The target is a hemerythrin HHE cation binding domain protein from Sphingomonadales. Its site is a helical surface that mixes hydrophobic and charged side chains, and the binder is an antibody Fv.

Target sequence: MMDMTALRGQHEQISLTARQLAQATSDTGTPQSVAALRWSLARQLIAHLALEDRILYPAMQRAPDAAARQTAAQLQGETGALADRFTRYMADWSDDRIAREWSAFCAETRLILAALAERVDRENRTLYPLADQQRRPTPPVARAS

Starting Fv: VH: QVQLQESGPGLVKPSETLSLTCTVSGFSIRYQILHWVRQAPGKGLEWLGVILGEIAVRYNTPFTSRLTISVDTSKNQFSLKLSSVTAADTAVYYCAREYVDSFDHWGQGTLVTVSS VL: EIVLTQSPDFQSVTPKEKVTITCRASQSIGSSLHWYQQKPDQSPKLLIKHASTLESGIPSRFSGSGSGTDFTLTINSLEAEDAATYYCQQSKLPPFTFGQGTKLEIK

Folding the sequences together gives this model.
């Protein structure tokens, strides 16, 4: 049984790093060093996708509610596309290219961060509540004090 | 259960290419963060590089021109190639998995000796 | 590149003593520092993650502290099986470097 607390915690970390990167790229006229932020975001995203793909989506595919299964399958497919888009974004923007083309980099970063934020929001509002509803409640007796 | 196992030749001739494979079990490597680390006899740990699934790769600075790290998701393996080796490349080579920034699982290591 | 410098390189210690190992980073790494134990002929083992979080299954006599550039690994009441080499490692920015190691021996 999966604890949704870990997945929600990863969302908070991703959102914080994404905001820091958005802030660092907000001035298209003032290049900044972003290598640490980009690397942190990539590591956080891939760890999050691994946890969802290994644990969450298999459990949702076995959910008794057919609408929950369909929603999970759709979101799982969309996750693959987002991951592929993020892969191309990271490969296309080497440190050398970022230094030469700062303004274009900021514009593309804004687009990928918006897509990531929208996906995090949909998971928080739709997928994770459905996952909570499909979970078997654990009796609280062992934690009474 | 996550397990990592290094494999490859134990002896490599100078100037040739050292080639190692890490086979991963217990999880798919598509969304994994995997590192190579080596340790020369009697010496400390030296980080060689990392691959983030299929997203990105990064190498330690001295190895940028000689090192290639790659993945094969269909075989659940990732690989290290180090070209133009010398006796200084003699070491135990480890693969390791990163989870939340630290290396929580290590392979057992494989000794590679560079000698004529 | 972020250089990690450990101190001491070597220490011979008596069982039940408190042992302190330090790691200094050449620039701020926040809490992105981890400690590993390596016994002879074994792979490294994660002890402490994120400067101060004890890895599951590691004895409570191990603890870590620090942030920024100065970090400490502490072993309270050293045991014979703690004879090993200890490494710090930073995860803030590639290359993800290790300290040079600290070897502990039991008297």
């Amino acid at each position: 049984m999966m604890d949704m607390t870990a997945l929600r915690g990863q969302h908070e970390q991703i959102s914080l790093t994404a905001r820091q990167l958005a802030q660092a790229t907000s001035d298209t006229g003032t290049p900044q060093s972003v290598a640490a932020l980009r690397w942190s975001l990539a590591r956080q995203l891939i760890a999050h996708l691994a946890l969802e793909d290994r644990i969450l989506y298999p459990a949702m595919q076995r959910a008794p509610d057919a609408a929950a299964r369909q929603t999970a399958a759709q979101l799982q497919g969309e996750t693959g596309a987002l991951a592929d888009r993020f892969t191309r974004y990271m490969a296309d923007w080497s440190d050398d290219r970022i230094a030469r083309e700062w303004s274009a980099f900021c514009a593309e970063t804004r687009l990928i961060l918006a897509a990531l934020a929208e996906r995090v929001d949909r998971e928080n509002r739709t997928l994770y509540p459905l996952a909570d509803q499909q979970r078997r409640p654990t009796p609280p007796v062992a934690r009474a004090s | 259960q996550v397990q990592l196992q290094e494999s490859g030749p134990g002896l490599v001739k100078p100037s040739e290419t050292l080639s190692l494979t890490c086979t991963v079990s217990g999880f798919s490597i598509r969304y994994q963060i995997l590192h190579w680390v080596r340790q020369a006899p009697g010496k400390g740990l030296e980080w060689l590089g990392v691959i983030l699934g299929e997203i990105a790769v990064r190498y330690n600075t001295p190895f940028t021109s000689r090192l290639t790290i790659s993945v094969d998701t269909s075989k659940n393996q990732f690989s290290l190639k180090l070209s133009s080796v010398t006796a200084a490349d003699t070491a135990v080579y480890y693969c390791a998995r990163e989870y939340v920034d630290s290396f929580d699982h290590w392979g057992q290591g494989t000794l590679v000796t560079v000698s004529s | 590149e972020i250089v990690l410098t450990q101190s001491p390189d070597f220490q011979s210690v008596t069982p039940k003593e408190k042992v302190t190992i330090t790691c200094r980073a050449s620039q701020s790494i926040g809490s992105s520092l981890h400690w590993y134990q390596q016994k002879p002929d074994q792979s490294p083992k994660l002890l402490i993650k994120h400067a101060s979080t004890l890895e599951s299954g590691i004895p409570s006599r191990f603890s870590g502290s620090g942030s920024g550039t100065d970090f400490t690994l502490t072993i309270n009441s050293l045991e014979a099986e703690d004879a090993a080499t200890y490494y710090c490692q930073q995860s803030k920015l590639p290359p993800f470097t290790f300290g040079q190691g600290t070897k502990l021996e039991i008297k």

None of these antibodies has been made or assayed, so structures and outcomes alike are predictions. Antibody residues carry HC (heavy chain) or LC (light chain), and unprefixed residues belong to the target. Numbering is sequential along each chain. Each mutant is built on and compared with the incumbent, the best design so far.

## Mutant 1: CDR-H2

HC Leu52→Phe is predicted to be strongly stabilizing for binding. The ring keeps leucine's contacts with Trp39, Ala42, Arg43 and Ile46 and also reaches Thr87, probably filling the space between the helices more fully. This mutant becomes the incumbent.

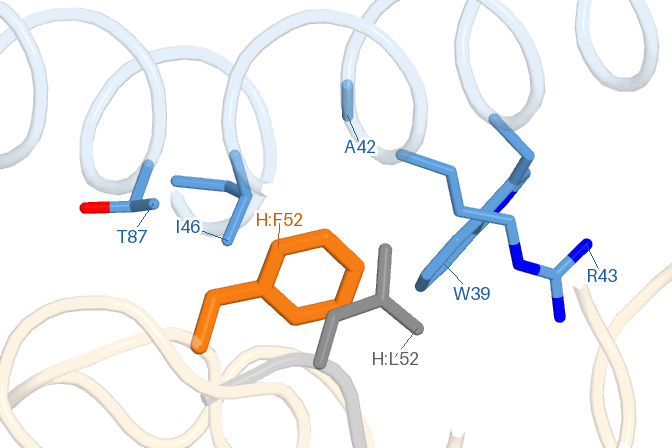
HC Leu52→Phe, with the old side chain gray, the new one orange, and target residues Trp39, Ala42, Arg43, Ile46 and Thr87 blue. Dashes in these pictures mark polar contacts in a single prediction; only those that persist from model to model count as bonds in the text.

## Mutant 2: CDR-H2 and CDR-L3

Incorporating HC Phe52→Leu + HC Arg58→Tyr + LC Lys92→Asp is expected to reduce affinity sharply. HC Leu52 loses Arg43 and Thr87, HC Tyr58 lacks arginine's hydrogen bonds to the Met90 and Trp93 backbone, and LC Asp92 lets go of Ala36. Any of these losses could contribute.

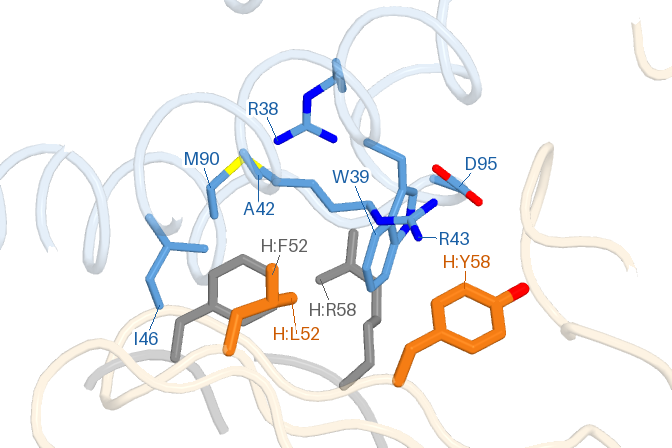
HC Phe52→Leu + HC Arg58→Tyr, with Trp39, Arg43, Ile46 and Met90.

## Mutant 3: CDR-H1 and CDR-H2

Think of HC Tyr31→Phe + HC Phe52→Leu as a large predicted downgrade to binding. Without a hydroxyl, HC Phe31 cannot hydrogen-bond to the Gly80 backbone, and HC Leu52 falls short of Ile46 and Thr87. The antibody also shifts on the target, making the substitutions hard to judge separately.

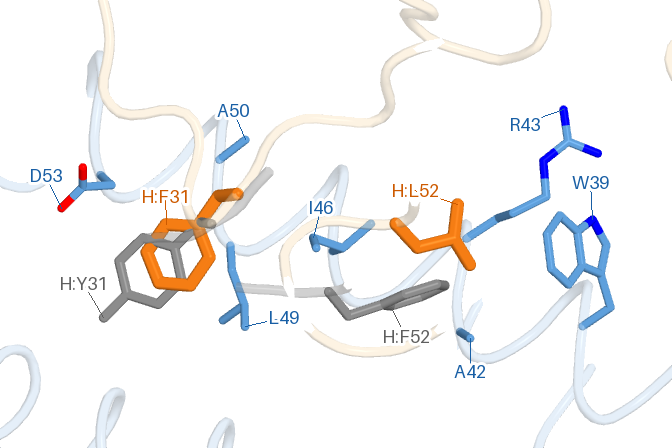
HC Tyr31→Phe + HC Phe52→Leu, with Trp39, Ile46, Leu49 and Asp53.

## Mutant 4: CDR-H2

HC Phe52→Leu + HC Gly53→Leu is computed to be unfavorable for binding. HC Leu53 meets Ile46 and Thr87, where glycine has no lasting contact, but HC Leu52 retains only Trp39 and Ile46. The added side chain apparently does not make up for the ring here.

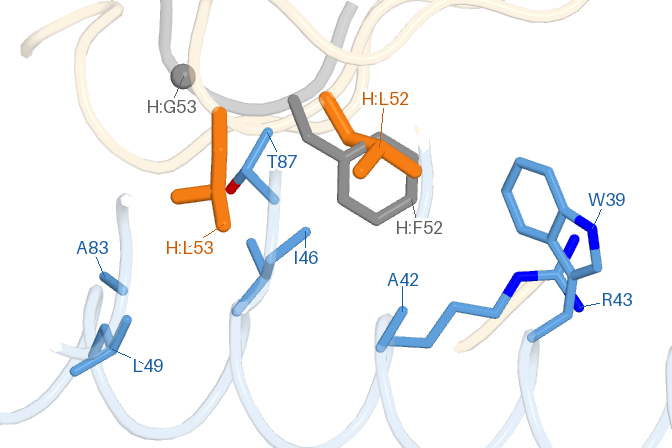
HC Phe52→Leu + HC Gly53→Leu, with Trp39, Ile46 and Thr87.

## Mutant 5: CDR-H2

For HC Arg58→Tyr, predicted affinity is much lower than the incumbent's. Tyrosine still lies against Trp39, but the hydrogen bonds to the Met90 and Trp93 backbone disappear. Arginine's long polar reach seems to outweigh any repulsion from nearby Arg38.

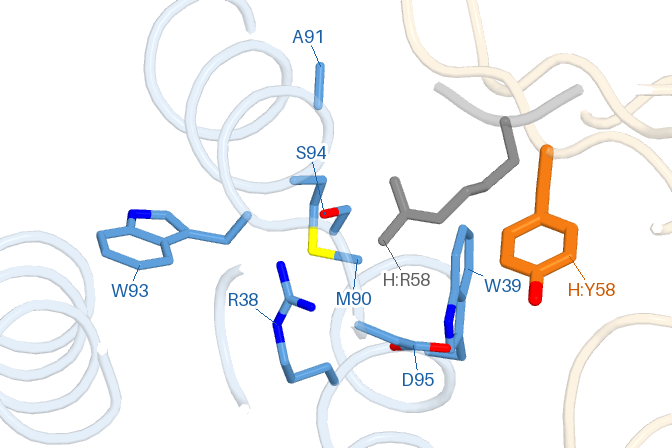
HC Arg58→Tyr, with Arg38, Trp39, Met90 and Trp93.

## Mutant 6: CDR-H1

Modeled here is HC Ile29→Thr + HC Tyr31→Phe, which appears to enhance binding. HC Phe31 gives up the hydrogen bond to Gly80 yet stays seated among Leu49, Ala50, Asp53, Thr79, Gly80 and Ala83, suggesting that the ring matters more than the hydroxyl. Neither residue at HC 29 steadily touches the target, so the contacts leave the gain unexplained. Both substitutions carry forward.

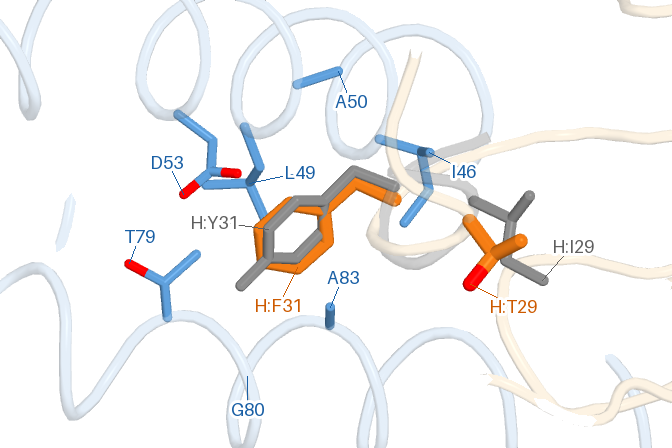
HC Ile29→Thr + HC Tyr31→Phe, with Leu49, Asp53, Gly80 and Ala83.

## Mutant 7: CDR-H1 and CDR-H2

For HC Phe31→Arg + HC Ile55→Gln + HC Arg58→Tyr, the computed verdict is strongly destabilizing for binding. HC Arg31 forms a salt bridge with Asp53 but sheds most of the ring's packing. HC Gln55 trades packing against Thr87 and Arg88 for a hydrogen bond to Thr87. HC Tyr58, already costly alone, loses the bond to the Met90 backbone. The new polar contacts apparently fail to compensate.

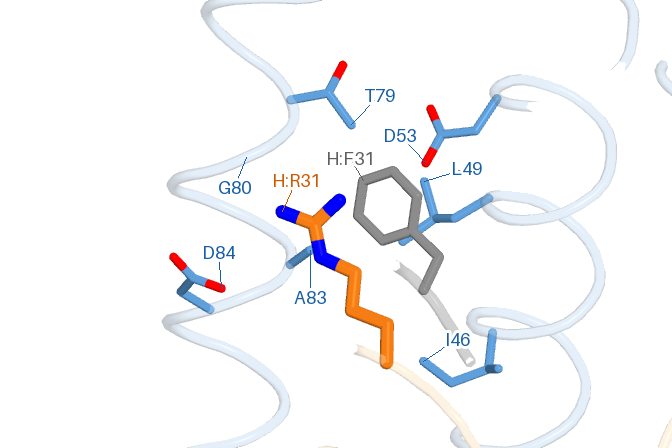
HC Phe31→Arg, with Leu49, Asp53, Thr79 and Ala83.

## Mutant 8: CDR-H2

Incorporating HC Phe52→Leu + HC Gly53→Leu into the current incumbent is predicted to reduce affinity. HC Leu53 again covers Ile46 and Thr87, while HC Leu52 keeps only Ile46. HC Val57 leaves Trp39 and Met90, and the thinner packing may outweigh a new salt bridge from HC Arg58 to Asp95.

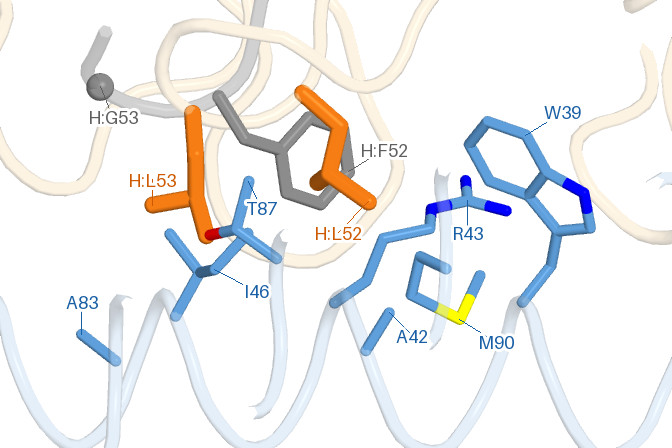
HC Phe52→Leu + HC Gly53→Leu, with Trp39, Ile46, Thr87 and Met90.

## Mutant 9: CDR-H2 and CDR-L3

Think of HC Phe52→Leu + HC Gly53→Leu + LC Lys92→His as a predicted upgrade to binding. HC Leu52 rests on Trp39 and Ile46, and HC Leu53 spans Ile46, Ala83 and Thr87. HC Thr29 now touches Ala50 and hydrogen-bonds to Asp53.

Only LC His92 separates this design from mutant 8, so it tips the balance in this background. Like lysine, it touches just Ala36, so its own contacts do not show why. All three substitutions enter the incumbent.

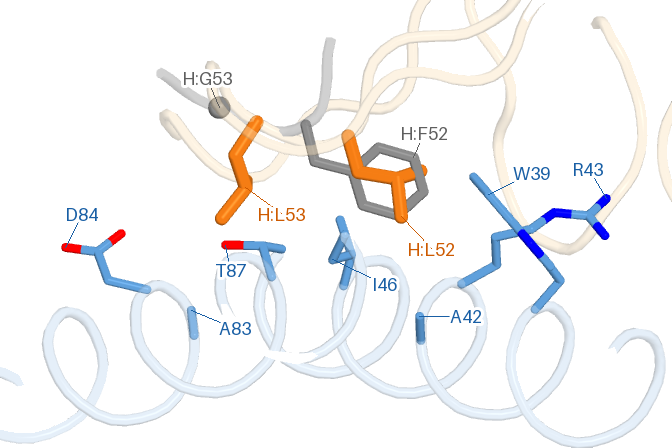
HC Phe52→Leu + HC Gly53→Leu, with Trp39, Ile46, Ala83 and Thr87.

## Mutant 10: CDR-H1 and CDR-H2

HC Phe31→Leu + HC Leu53→Ala is modeled as highly unfavorable for binding. HC Leu31 holds only Leu49, and HC Ala53 no longer reaches Ile46, Ala83 or Thr87. HC Thr29 also detaches. Both replacements are hydrophobic, which suggests that this surface needs bulk as well.

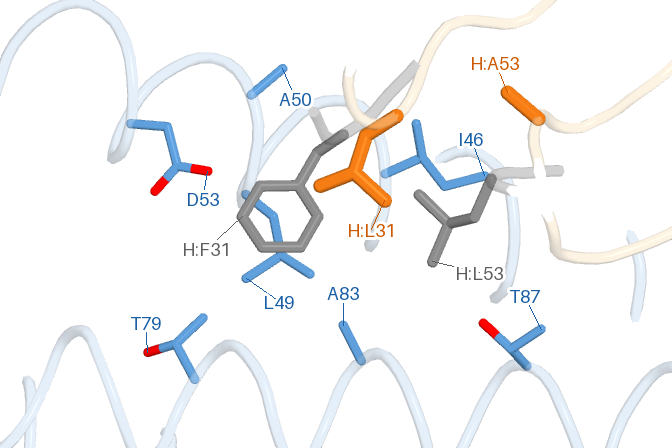
HC Phe31→Leu + HC Leu53→Ala, with Ile46, Leu49, Ala83 and Thr87.

## Mutant 11: CDR-H1 and CDR-H2

With HC Thr29→Ile + HC Leu53→Gly, expected affinity is far below the incumbent's. Isoleucine has no hydroxyl to offer Asp53, and glycine has no side chain for Ile46, Ala83 and Thr87. The gap probably matters more now that HC 52 is no longer phenylalanine, though neither reversion is tested alone.

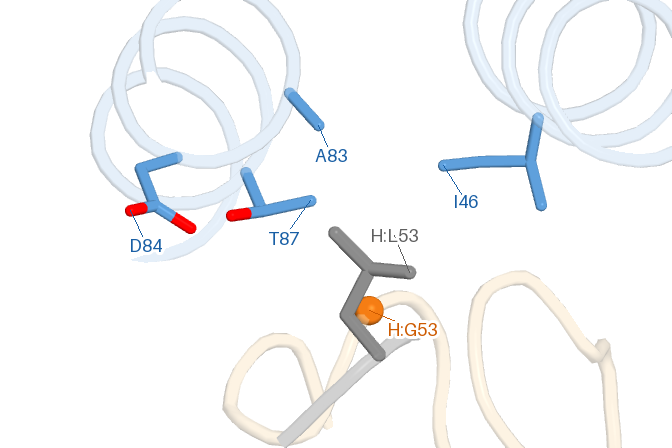
HC Leu53→Gly, with Ile46, Ala83, Asp84 and Thr87.

## Mutant 12: CDR-H2

When HC Ala56→Thr is modeled, it appears to impair binding. Alanine sits against Ala91, whereas threonine only grazes Thr87 and Met90, and HC Arg30 loses its salt bridge to Asp84. A branched side chain may fit poorly at this close approach.

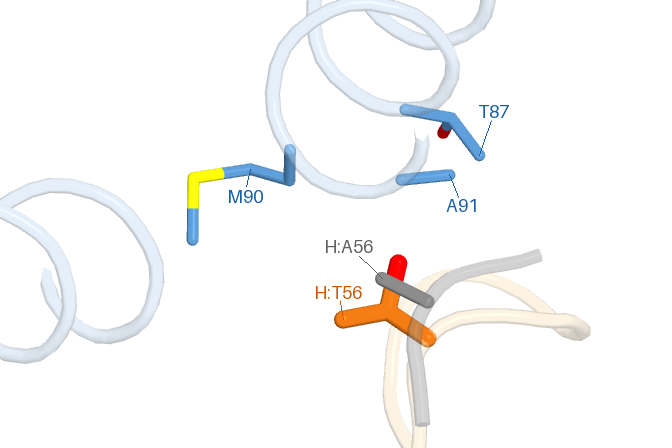
HC Ala56→Thr, with Thr87, Met90 and Ala91.

## Mutant 13: CDR-H1 and CDR-H3

The prediction for HC Ile33→Asn + HC Asp101→Gln is strongly destabilized binding. HC Asn33 keeps Ile46 but loses Arg43, and neutral HC Gln101 touches Arg43 without aspartate's salt bridge. Together they likely loosen both the nonpolar and the ionic grip on that arginine.

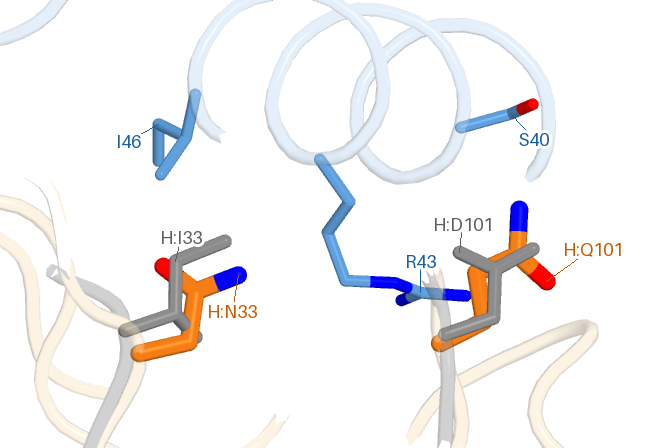
HC Ile33→Asn + HC Asp101→Gln, with Ser40, Arg43 and Ile46.

## Mutant 14: CDR-L3

Incorporating LC Leu93→Gly + LC Phe96→Asp is expected to reduce affinity. Glycine gives up most of leucine's contact with Ala35 and Ala36. LC Asp96 replaces ring packing against Arg43 with a salt bridge, but HC Asp101 loses its own, so the extra acid seems merely to displace an existing partner.

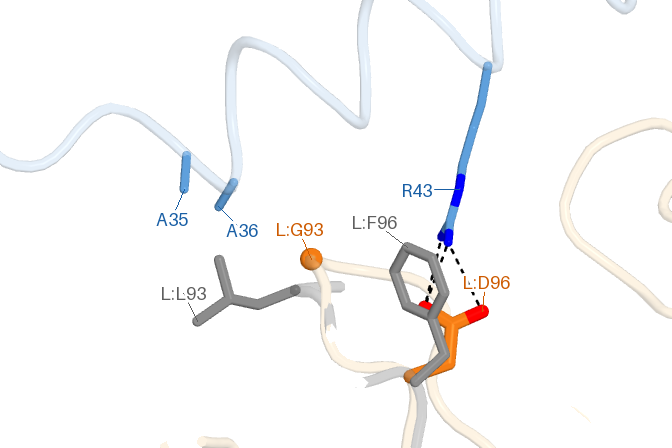
LC Leu93→Gly + LC Phe96→Asp, with Ala35, Ala36 and Arg43.

## Mutant 15: CDR-H3

Think of HC Glu98→Trp as a major downgrade to predicted binding. Tryptophan leans on Arg43 but cannot pair with its charge as glutamate does, and HC Thr29 comes away from Ala50 and Asp53. The lost salt bridge is a likely cause, perhaps compounded by the added bulk.

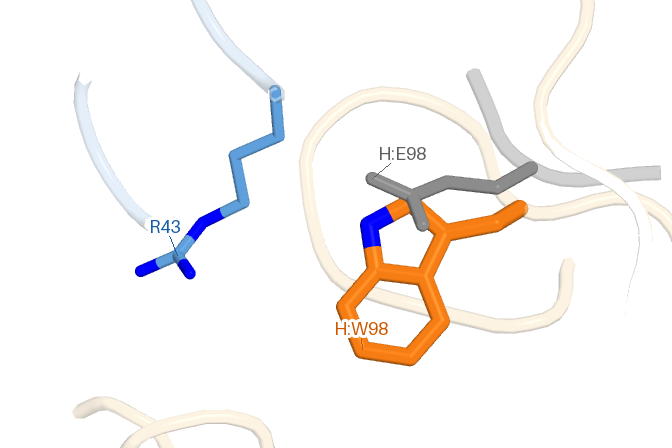
HC Glu98→Trp, with Arg43.

## Mutant 16: CDR-H1

HC Thr29→Met + HC Phe31→Ser is predicted to be unfavorable for binding. Methionine loses threonine's hold on Ala50 and Asp53, and serine retains only Leu49 and Ala50 from the ring's patch. HC Arg30 switches its salt bridge from Asp84 to Asp53 and reaches Leu49, which may partly offset the loss.

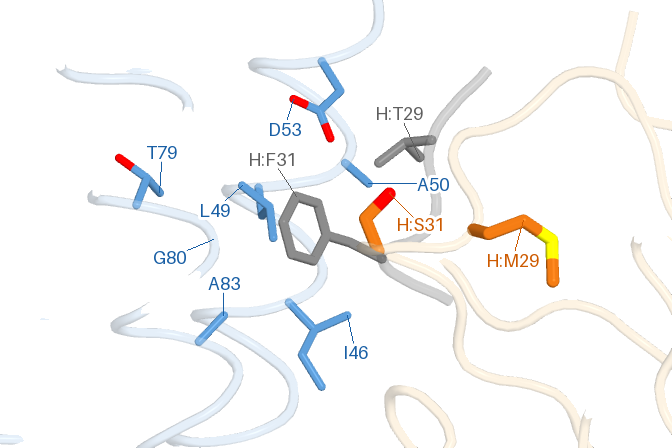
HC Thr29→Met + HC Phe31→Ser, with Leu49, Ala50, Asp53 and Thr79.

## Mutant 17: CDR-H2 and CDR-L3

For HC Ile55→Val + LC Leu93→Asn, computed affinity is much lower than the incumbent's. The shorter valine keeps Thr87 but misses Asp84 and Arg88. Asparagine hydrogen-bonds to the Ala36 backbone while losing Ala35. Reduced nonpolar coverage is a plausible cause, though each substitution's share is unknown.

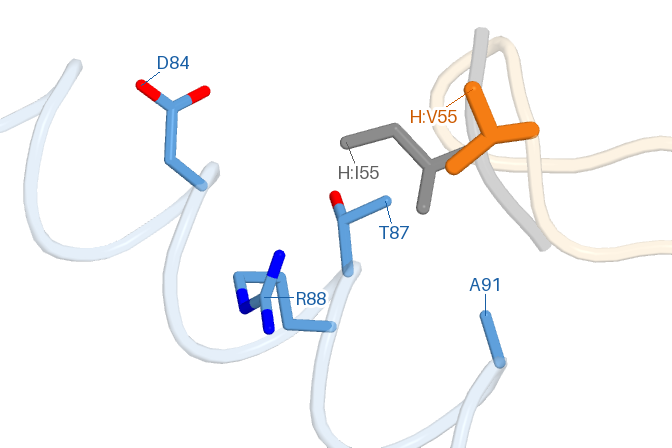
HC Ile55→Val, with Asp84, Thr87, Arg88 and Ala91.

## The final design and what the target favors

Mutant 9 is the best design overall, with much better predicted binding than the start. It carries HC Ile29→Thr + HC Tyr31→Phe + HC Gly53→Leu + LC Lys92→His, with HC 52 back at leucine.

Final Fv: VH: QVQLQESGPGLVKPSETLSLTCTVSGFSTRFQILHWVRQAPGKGLEWLGVILLEIAVRYNTPFTSRLTISVDTSKNQFSLKLSSVTAADTAVYYCAREYVDSFDHWGQGTLVTVSS VL: EIVLTQSPDFQSVTPKEKVTITCRASQSIGSSLHWYQQKPDQSPKLLIKHASTLESGIPSRFSGSGSGTDFTLTINSLEAEDAATYYCQQSHLPPFTFGQGTKLEIK

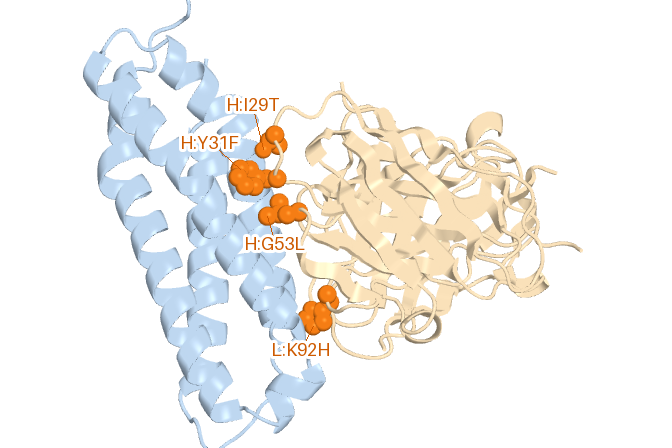
The whole final complex, with the target pale blue, the antibody pale orange, and side chains that differ from the start as orange spheres.

The predictions favor surrounding Arg43 with acids at HC 98 and HC 101 and nonpolar side chains at HC 33 and LC 96. They also favor hydrophobic bulk across the helices: an aromatic ring at HC 31 by Leu49 and Ala83, isoleucine at HC 55 along Thr87 and Arg88, and leucine at LC 93 over Ala35 and Ala36. The span from Ile46 to Thr87 can be covered by HC Phe52, or by HC Leu52 with HC Leu53, a pair that comes out ahead only alongside LC His92. At the edges, the preferred residues are HC Thr29 for Asp53, a small HC Ala56 against Ala91, and HC Arg58 for Trp39 and nearby polar partners.

Many of these preferences rest on combined substitutions, and the clearest single warnings are against HC Thr56, HC Tyr58 and HC Trp98. More broadly, the predictions argue against shrinking the hydrophobic side chains, trading their packing for isolated polar contacts, or removing the acids beside Arg43.